Mutations in an antibody Fv directed at Listeria ferrous iron transport protein A

A tyrosine on a β-strand is the most distinctive residue of this site on Listeria ferrous iron transport protein A, offering an aromatic ring, a hydroxyl and accessible backbone. All structures and binding effects here are model predictions, and experiments might show otherwise.

Target sequence: MSKQLNQAVIGEYVTITSLHITNPKLEKRLLSLGCKEGCEICIKQKGLFGGPCTFETKGQYISIRNCDACDIMVEVR

Starting Fv: VH: EVKLHQSGAELVNPGASVKISCKAPGYTDTSRFFEWVKQRPGHGLEWIGEINSLVGKPNYNEKFKDKATFTADTSSNTAYMQLSSLTSDDSAVYYCAKDLINYWGQGTTVTVSS VL: DIELTQSPSSMYASLGERVTITCKASQDIDDNVNWFQQKPGKSPKTLIYHADNLMDGVPSRFSGSGSGQDYSLIISSLEFEDMGIYYCLQFVTLPFTFGGGTKLELK

Predicted starting complex, target first:
């Protein structure tokens, strides 16, 4: 079942099912990597202490604020 | 500060192998990644690689691909790094780290006798 | 590989002085930078993660700033205990790489 990115377990591989990005910097970064629906990602760090969450795709690490995580829906493979 | 506990110092012969352990406290650590870092005097810090302990899949810095082998035991929350075919260039302090290198172990000194 | 250039490589500073250490990346690292302090004979200790987030238990005189390729660690008022070597790390692209370090000594 689809869930928000920040609900995924650190270390599990998930597939993006929906992207509704409102943050322009994040949108540009994802486009430059060719990362859209169907893209496989792995959560590397969750933002304790109010810090960003970090996920990895294709050797690239993307840090996002928790408020941006709801823009990305994922599904466990 | 979360403490990662590494195995003790090693004095080894050239050509031998050594296996360093890194135990994380299970009750406070939700990170599934162990990172490994090498430090030699005059050469700074070098990232060796990481292991995803949830799925047991390593990822190596290409520079160390033929030197280091990572394993993990999730039941004991312990990661291992084996260094093979040791030479004097492998004499260093080796650190484990977690949470994208936010928490560090105490270091393990490896000395390769000349 | 992304190269991180720290400046200065070493410096002397007086107690109470504001200290700025810089880390310049060879390409945009998107705030994916950590700062560490290492005292002689000790393991590194993380001060700042994700460019400007203070690690729990680290004194508030430490702060981080920057964006793109240019990042700084700032000590607002130097204390005796702040002597040591400071490193930056990028974690935007594998392999992760460290800066060459900045040695901070009391004047």
């Amino acid at each position: 079942m689809s869930k928000q990115l920040n609900q995924a377990v650190i270390g599990e591989y998930v597939t993006i099912t929906s992207l509704h990005i409102t943050n322009p910097k994040l949108e540009k970064r994802l486009l430059s990597l060719g990362c859209k629906e169907g893209c496989e990602i792995c959560i590397k760090q969750k933002g304790l202490f109010g810090g960003p969450c970090t996920f990895e795709t294709k050797g690239q690490y993307i840090s996002i604020r928790n408020c941006d995580a709801c823009d990305i829906m994922v599904e466990v493979r | 500060e979360v403490k990662l506990h590494q195995s003790g110092a090693e004095l080894v012969n050239p050509g031998a192998s050594v296996k360093i352990s890194c135990k994380a406290p299970g009750y406070t650590d939700t990170s599934r990644f162990f990172e490994w870092v090498k430090q030699r005097p005059g050469h700074g810090l070098e990232w060796i690689g990481e292991i995803n302990s949830l799925v047991g899949k390593p990822n190596y810095n290409e520079k160390f691909k033929d030197k280091a082998t990572f394993t993990a035991d999730t039941s004991s929350n312990t990661a291992y790094m084996q260094l093979s075919s040791l030479t004097s260039d492998d004499s260093a302090v080796y650190y484990c780290a977690k949470d994208l290198i936010n928490y560090w172990g105490q270091g393990t000194t490896v000395t390769v006798s000349s | 590989d992304i190269e991180l250039t720290q400046s200065p490589s070493s410096m002397y500073a007086s107690l109470g002085e504001r200290v700025t250490i810089t880390c310049k990346a060879s390409q945009d690292i998107d705030d994916n930078v950590n700062w560490f302090q290492q005292k002689p004979g000790k393991s590194p200790k993380t001060l700042i993660y994700h460019a400007d987030n203070l690690m729990d238990g680290v004194p508030s005189r430490f702060s981080g700033s920057g964006s793109g390729q240019d990042y700084s660690l700032i000590i607002s008022s130097l204390e005796f205990e702040d002597m040591g070597i400071y490193y930056c790390l990028q974690f935007v692209t594998l392999p992760f790489t460290f800066g060459g370090g900045t040695k901070l000594e009391l004047k």

Numbering runs sequentially along each chain. Binder residues carry the prefix VH or VL, and unprefixed residues belong to the target.

Round 1 combines VH p.Thr30Asn, at a residue grazing Ile10, with VH p.Leu100Val, where leucine packs against Lys44, Gln45, Thr54 and Tyr61. The binder's predicted hold loosens, and the starting design remains the current lead. VH Asn30 still grazes Ile10, but the shorter valine misses Thr54 and Tyr61, a plausible cause.

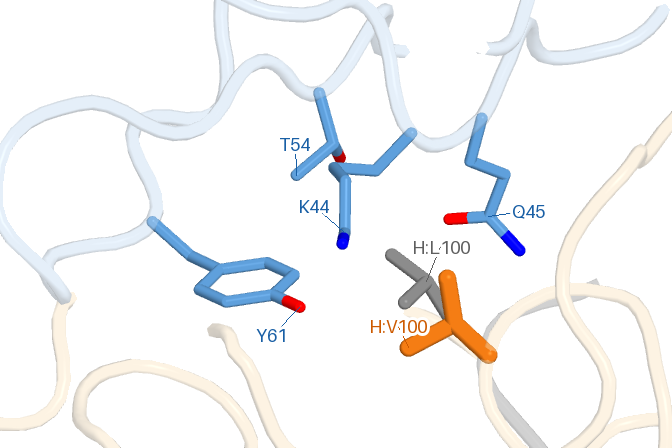
VH p.Leu100Val near Lys44, Gln45, Thr54 and Tyr61, with the old side chain gray, the new one orange and target residues blue. Dashes in these pictures mark polar contacts in a single prediction; the text goes by what most predictions agree on, which may be fewer bonds.

Round 2 makes VL p.Asp30Thr, p.Asp31Glu and p.Val92Thr. VL Asp30 forms salt bridges with helical Lys25 and Arg29, VL Asp31 has no steady partner, and VL Val92 pairs backbones with Tyr61. The set is predicted to be beneficial and is carried forward. VL Thr30 packs and hydrogen-bonds with Arg29, VL Glu31 takes over Lys25, and VL Thr92 keeps the pairing. Giving each basic residue its own partner may help.

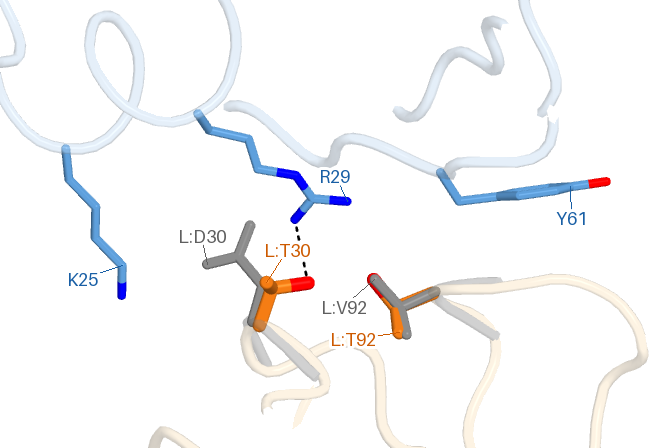
VL p.Val92Thr and p.Asp30Thr with Lys25, Arg29 and Tyr61.

Round 3 introduces VL p.Asn53Leu in CDR-L2, where asparagine brushes Pro52. Compared with the current lead, the variant gains predicted affinity and replaces it. Leucine packs against Pro52, whose nonpolar ring probably suits a hydrocarbon neighbor. VL His50 trades its hydrogen bond to Ser63 for a backbone bond with Arg65, which also forms a salt bridge with VL Asp52.

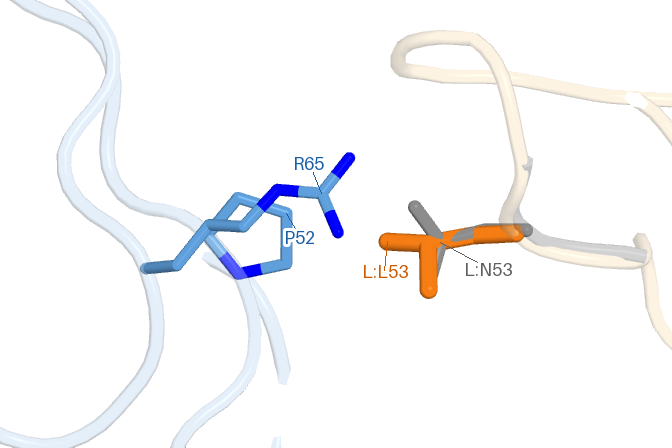
VL p.Asn53Leu with Pro52 and Arg65.

Round 4 pairs VH p.Glu50Asp, at a salt bridge to Lys44, with VL p.Phe96Asn, at a ring resting on Tyr61. The modelled hold loosens sharply. The salt bridge survives, but asparagine scarcely reaches Tyr61 and the Arg65 bonds disappear. Lost aromatic packing may be responsible, although VL Phe91 now meets Tyr61 and neither mutation is isolated.

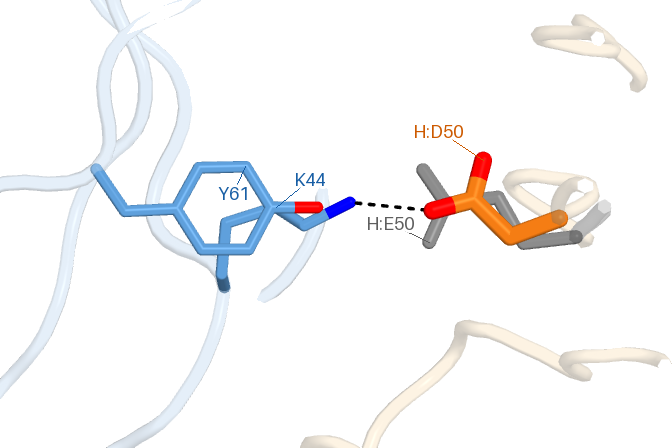
VH p.Glu50Asp with Lys44 and Tyr61.

Round 5 tests VH p.Ile101Phe, at a CDR-H3 residue without steady target contact. For predicted binding, the mutation is strongly detrimental. Phenylalanine also finds no partner, yet the Arg65 bonds are lost. Direct contacts do not explain this; the larger ring may disturb the Fv's own packing.

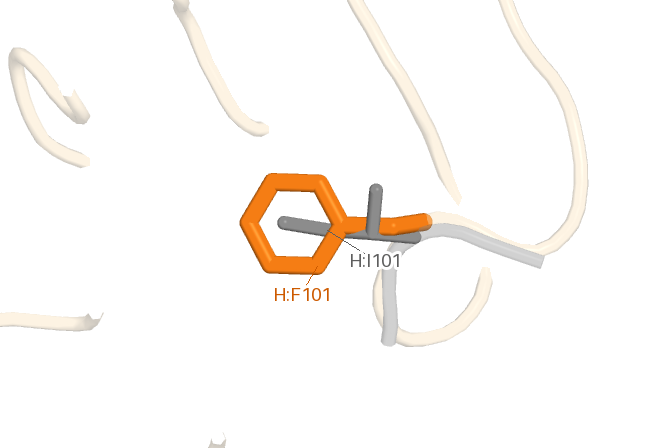
VH p.Ile101Phe, with no target residue close enough to draw.

Round 6 applies VL p.Leu53Lys, at the Pro52 contact, and VL p.Thr92Asp, at the backbone pairing with Tyr61. Against the current lead, the variant shows a large loss of predicted affinity. It cannot be placed reliably, so its contacts are unknown. Lysine may be unwelcome near Pro52 and positively charged Arg65, but the aspartate could also contribute.

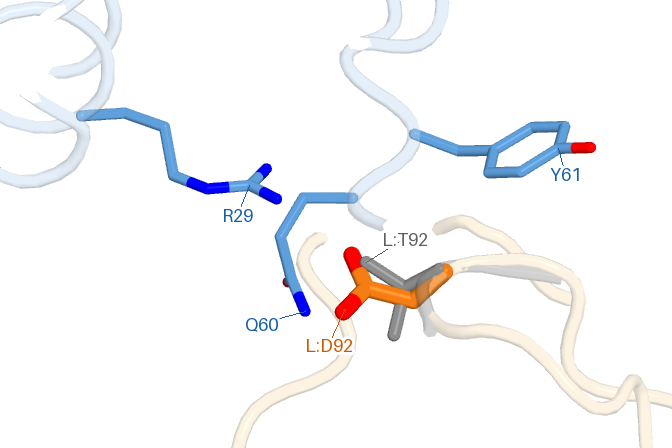
VL p.Thr92Asp, overlaid on the earlier pose, with Arg29, Gln60 and Tyr61.

Round 7 joins VH p.Phe33Ile, where the ring covers Ile10, Gly11 and Lys44, to VL p.Thr93Glu, where threonine packs and hydrogen-bonds with Gln60. The predicted hold tightens, and this becomes the current lead. Isoleucine touches only Lys44, and glutamate keeps the Gln60 bond. VH Glu50 bonds to Tyr61, VH Lys57 bonds to Tyr13, and VH Asn52 packs on Gly11. Less bulk may let CDR-H2 settle closer, though credit cannot be divided.

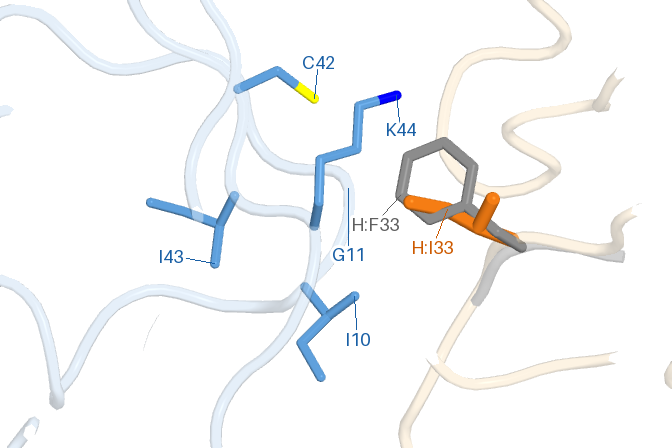
VH p.Phe33Ile with Ile10, Gly11, Cys42, Ile43 and Lys44.

Round 8 makes VL p.Phe91Ile, at a CDR-L3 ring lightly touching Thr54, Tyr61 and Ser63. As far as modelled binding goes, it is detrimental. Isoleucine only skims Tyr61, and a salt bridge from VL Asp28 to Lys25 is lost. Phenylalanine may support the surrounding loops despite its faint contacts.

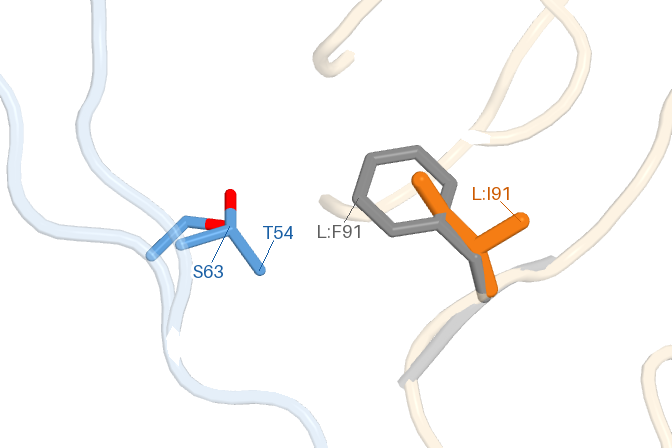
VL p.Phe91Ile with Thr54 and Ser63.

Round 9 combines VH p.Arg32Val, VL p.His50Asn and VL p.Leu94Gln. The arginine grazes Ile10, the histidine engages Gln45, Pro52 and Arg65, and the leucine lies against Gly59 and Tyr61. Predicted affinity falls far below that of the current lead. Valine remains peripheral and glutamine adds a bond to Tyr61, but asparagine gives up Gln45 and Arg65 for Ser63. VL Asp28 loses Lys25 and VL Thr92 loses its bonds to Arg29, so the losses probably outweigh the new bonds.

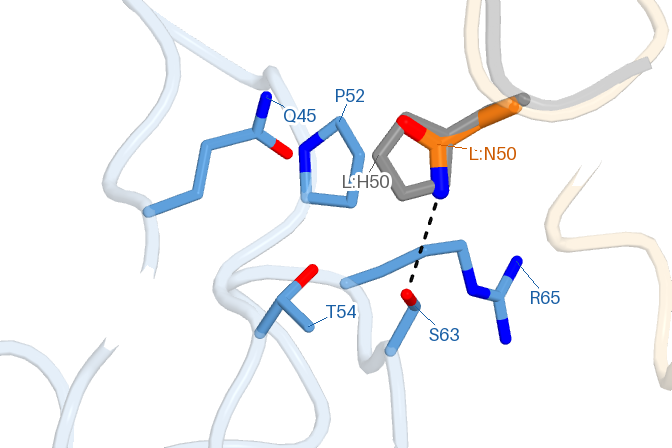
VL p.His50Asn with Gln45, Pro52, Thr54, Ser63 and Arg65.

Round 10 brings VH p.Leu100Arg, where leucine packs against Gln45, Thr54 and Tyr61, together with VL p.Phe91Val, at the lightly touching ring. The computed hold loosens greatly, and no dependable pose emerges. A long cation near Lys44 probably fits poorly, and valine may remove loop support.

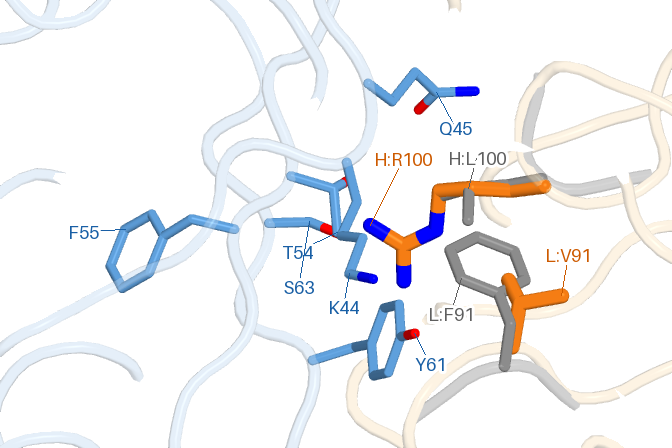
VH p.Leu100Arg and VL p.Phe91Val, overlaid on the earlier pose, with Lys44, Gln45, Thr54 and Tyr61.

Round 11 introduces VH p.Ser31Tyr, p.Ile33Pro and p.Glu50Val. The serine brushes Ile10, the isoleucine packs on Lys44, and the glutamate bonds with Lys44 and Tyr61. The combination is predicted to be highly detrimental. Tyrosine reaches Val9, but proline hardly meets Lys44 and valine has no steady contact. Stripping Lys44 of both packing and countercharge is a likely cause.

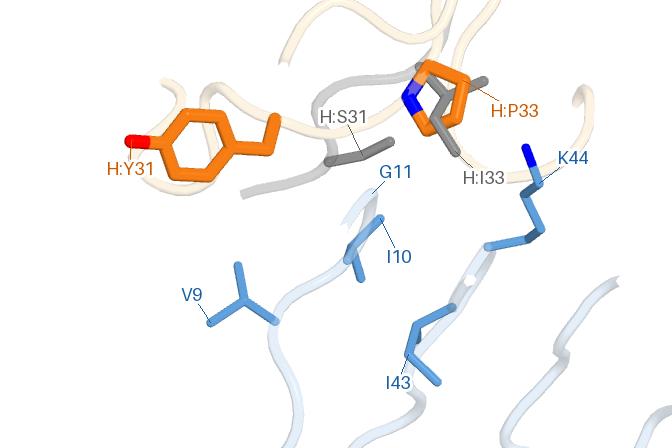
VH p.Ile33Pro and p.Ser31Tyr with Val9, Ile10, Gly11 and Lys44.

Round 12 tests VH p.Asn52Gln, where asparagine packs on Gly11 and bonds to its backbone. Relative to the current lead, the variant loses predicted affinity. Glutamine keeps both interactions, but VH Leu54 leaves Gly11 and VL Asp28 leaves Lys25. The extra methylene may push CDR-H2 outward.

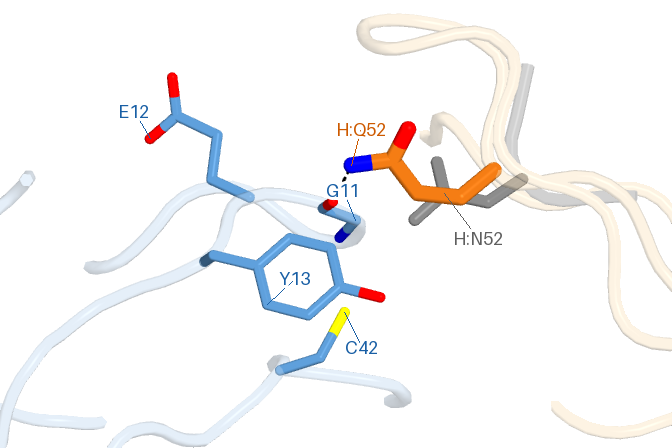
VH p.Asn52Gln with Gly11, Glu12, Tyr13 and Cys42.

Round 13 makes VH p.Ser31Pro, at the CDR-H1 serine brushing Ile10. The predicted hold is essentially unchanged, and the current lead stays. Proline has no steady contact, and VH Glu50 drops its bond to Tyr61, suggesting that neither this position nor that bond contributes much.

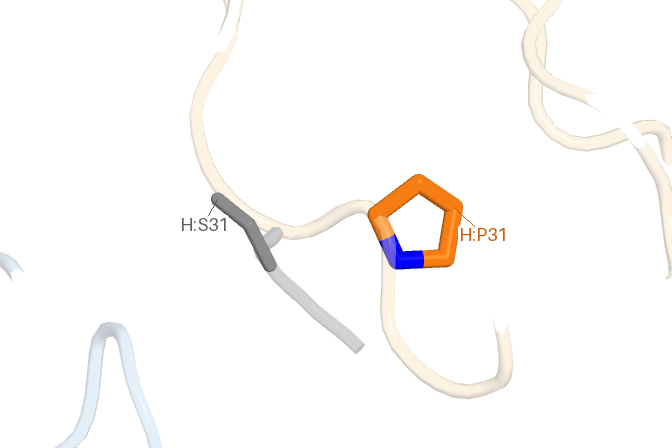
VH p.Ser31Pro, with the old binder overlaid on the new pose and no target residue close enough to draw.

Round 14 combines VH p.Asn52Thr, at the Gly11 backbone bond, VL p.Phe91Tyr, near Thr54, Tyr61 and Ser63, and VL p.Glu93Gln, at the Gln60 bond. For modelled binding, the set is markedly detrimental. Glutamine retains Gln60 and tyrosine makes only faint contact, while threonine bonds to Lys44 instead of Gly11. VH Leu54 also leaves Gly11, so an unseated CDR-H2 is one possible explanation.

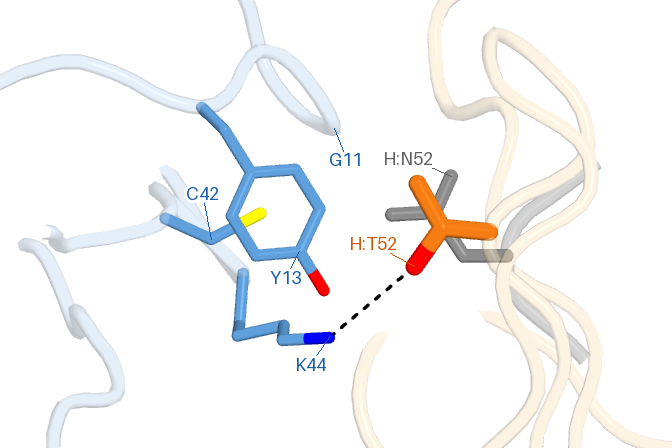
VH p.Asn52Thr with Gly11, Tyr13, Cys42 and Lys44.

Round 15 introduces VL p.Phe96Tyr, at the ring packed against Tyr61. Compared with the current lead, the variant shows a steep loss of predicted affinity. The new hydroxyl bonds to Tyr61, but VH Leu100 loses that residue, VL Asp28 loses Lys25 and VL His50 loses Arg65. Accommodating the hydroxyl probably displaces a closely fitted cluster.

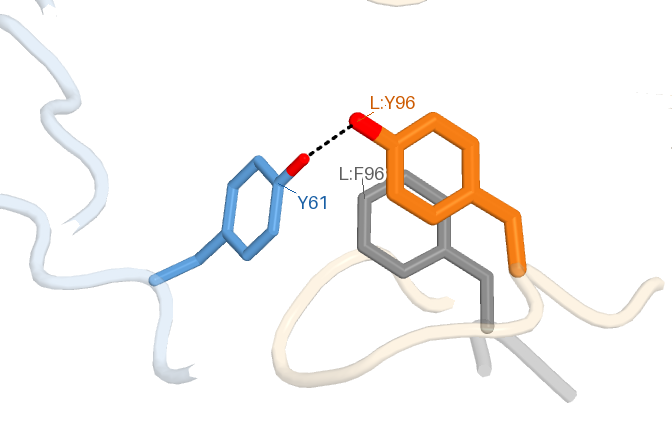
VL p.Phe96Tyr with Tyr61.

Round 16 applies VH p.Leu100Ile, at the contact with Gln45, Thr54 and Tyr61, plus VL p.Thr30Glu and p.Glu31Thr, at the partners of Arg29 and Lys25 respectively. The computed hold loosens. Isoleucine preserves the packing and adds Lys44, and VL Glu30 forms a salt bridge with Arg29. However, both VL Thr31 and VL Asp28 are now out of contact with Lys25, which may explain the decline.

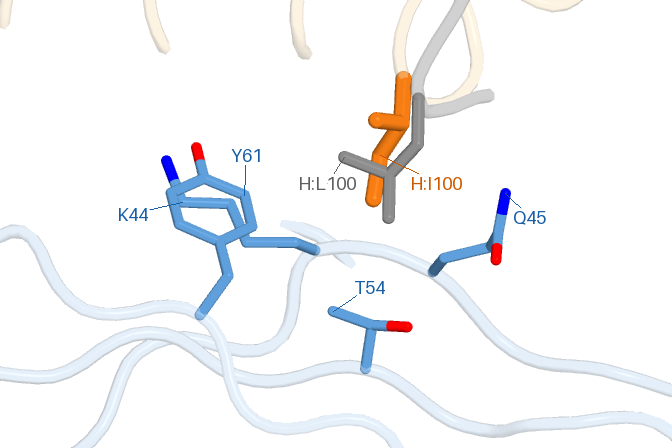
VH p.Leu100Ile with Lys44, Gln45, Thr54 and Tyr61.

Round 17 makes VL p.Asp28Tyr, p.Phe91Ile and p.Thr92Asn. The aspartate pairs with Lys25, the phenylalanine lies near Thr54, Tyr61 and Ser63, and the threonine bonds to Arg29 and the Tyr61 backbone. The predicted effect is severely detrimental. Tyrosine finds no partner, isoleucine skims Tyr61, asparagine keeps only the backbone pairing, and the Arg65 bonds vanish. The drop exceeds that of VL p.Phe91Ile alone, plausibly because contacts with the helix are also lost.

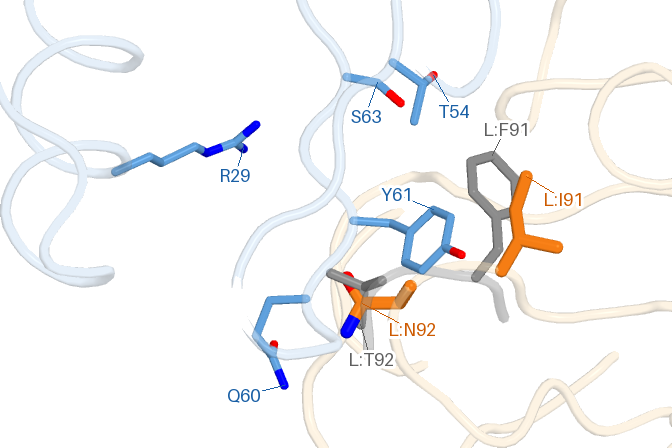
VL p.Thr92Asn and p.Phe91Ile with Arg29, Thr54, Gln60, Tyr61 and Ser63.

The best design overall comes from round 7 and carries VH p.Phe33Ile with VL p.Asp30Thr, p.Asp31Glu, p.Asn53Leu, p.Val92Thr and p.Thr93Glu. It is predicted to bind far better than the starting Fv, with a confidently modelled interface.

Final Fv: VH: EVKLHQSGAELVNPGASVKISCKAPGYTDTSRIFEWVKQRPGHGLEWIGEINSLVGKPNYNEKFKDKATFTADTSSNTAYMQLSSLTSDDSAVYYCAKDLINYWGQGTTVTVSS VL: DIELTQSPSSMYASLGERVTITCKASQDITENVNWFQQKPGKSPKTLIYHADLLMDGVPSRFSGSGSGQDYSLIISSLEFEDMGIYYCLQFTELPFTFGGGTKLELK

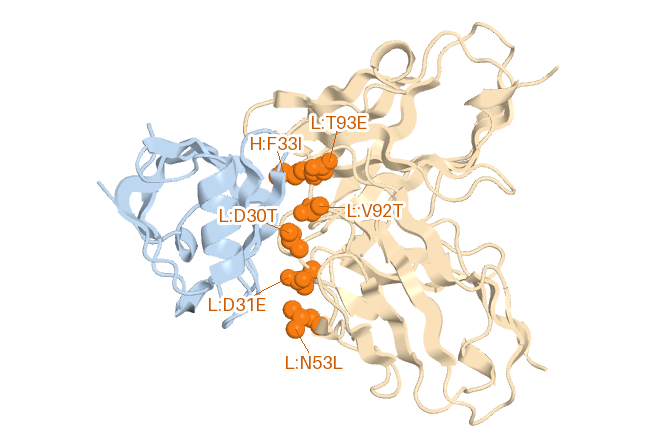
The final complex, with the target pale blue, the binder pale orange and side chains that differ from the start as orange spheres.

The predictions favor a binder that surrounds Tyr61 with nonpolar side chains, namely VL Phe96, VL Leu94 and VH Leu100, supported by VL Phe91, while VL Asn32 and VL Thr92 bond to its backbone. They favor acids facing the basic residues: VL Asp28 and VL Glu31 at Lys25, VH Glu50 at Lys44, and VL Asp52 at Arg65. Threonines at VL positions 30 and 92 serve Arg29, VL Leu53 covers Pro52, and VL His50 and VH Asp99 bond to Gln45. Near Gly11, the preferred arrangement is a short amide at VH position 52 with isoleucine at VH position 33.

The predictions argue against a hydroxyl at VL position 96, a ring at VH position 101, and lengthening VH Asn52 or replacing VL Phe91. Less certainly, because these changes come in combinations, they disfavor leaving Lys25 or Lys44 unpaired, shortening VH Leu100, and placing positive charge at VH position 100 or VL position 53. A new hydrogen bond is not expected to help when it displaces neighboring contacts.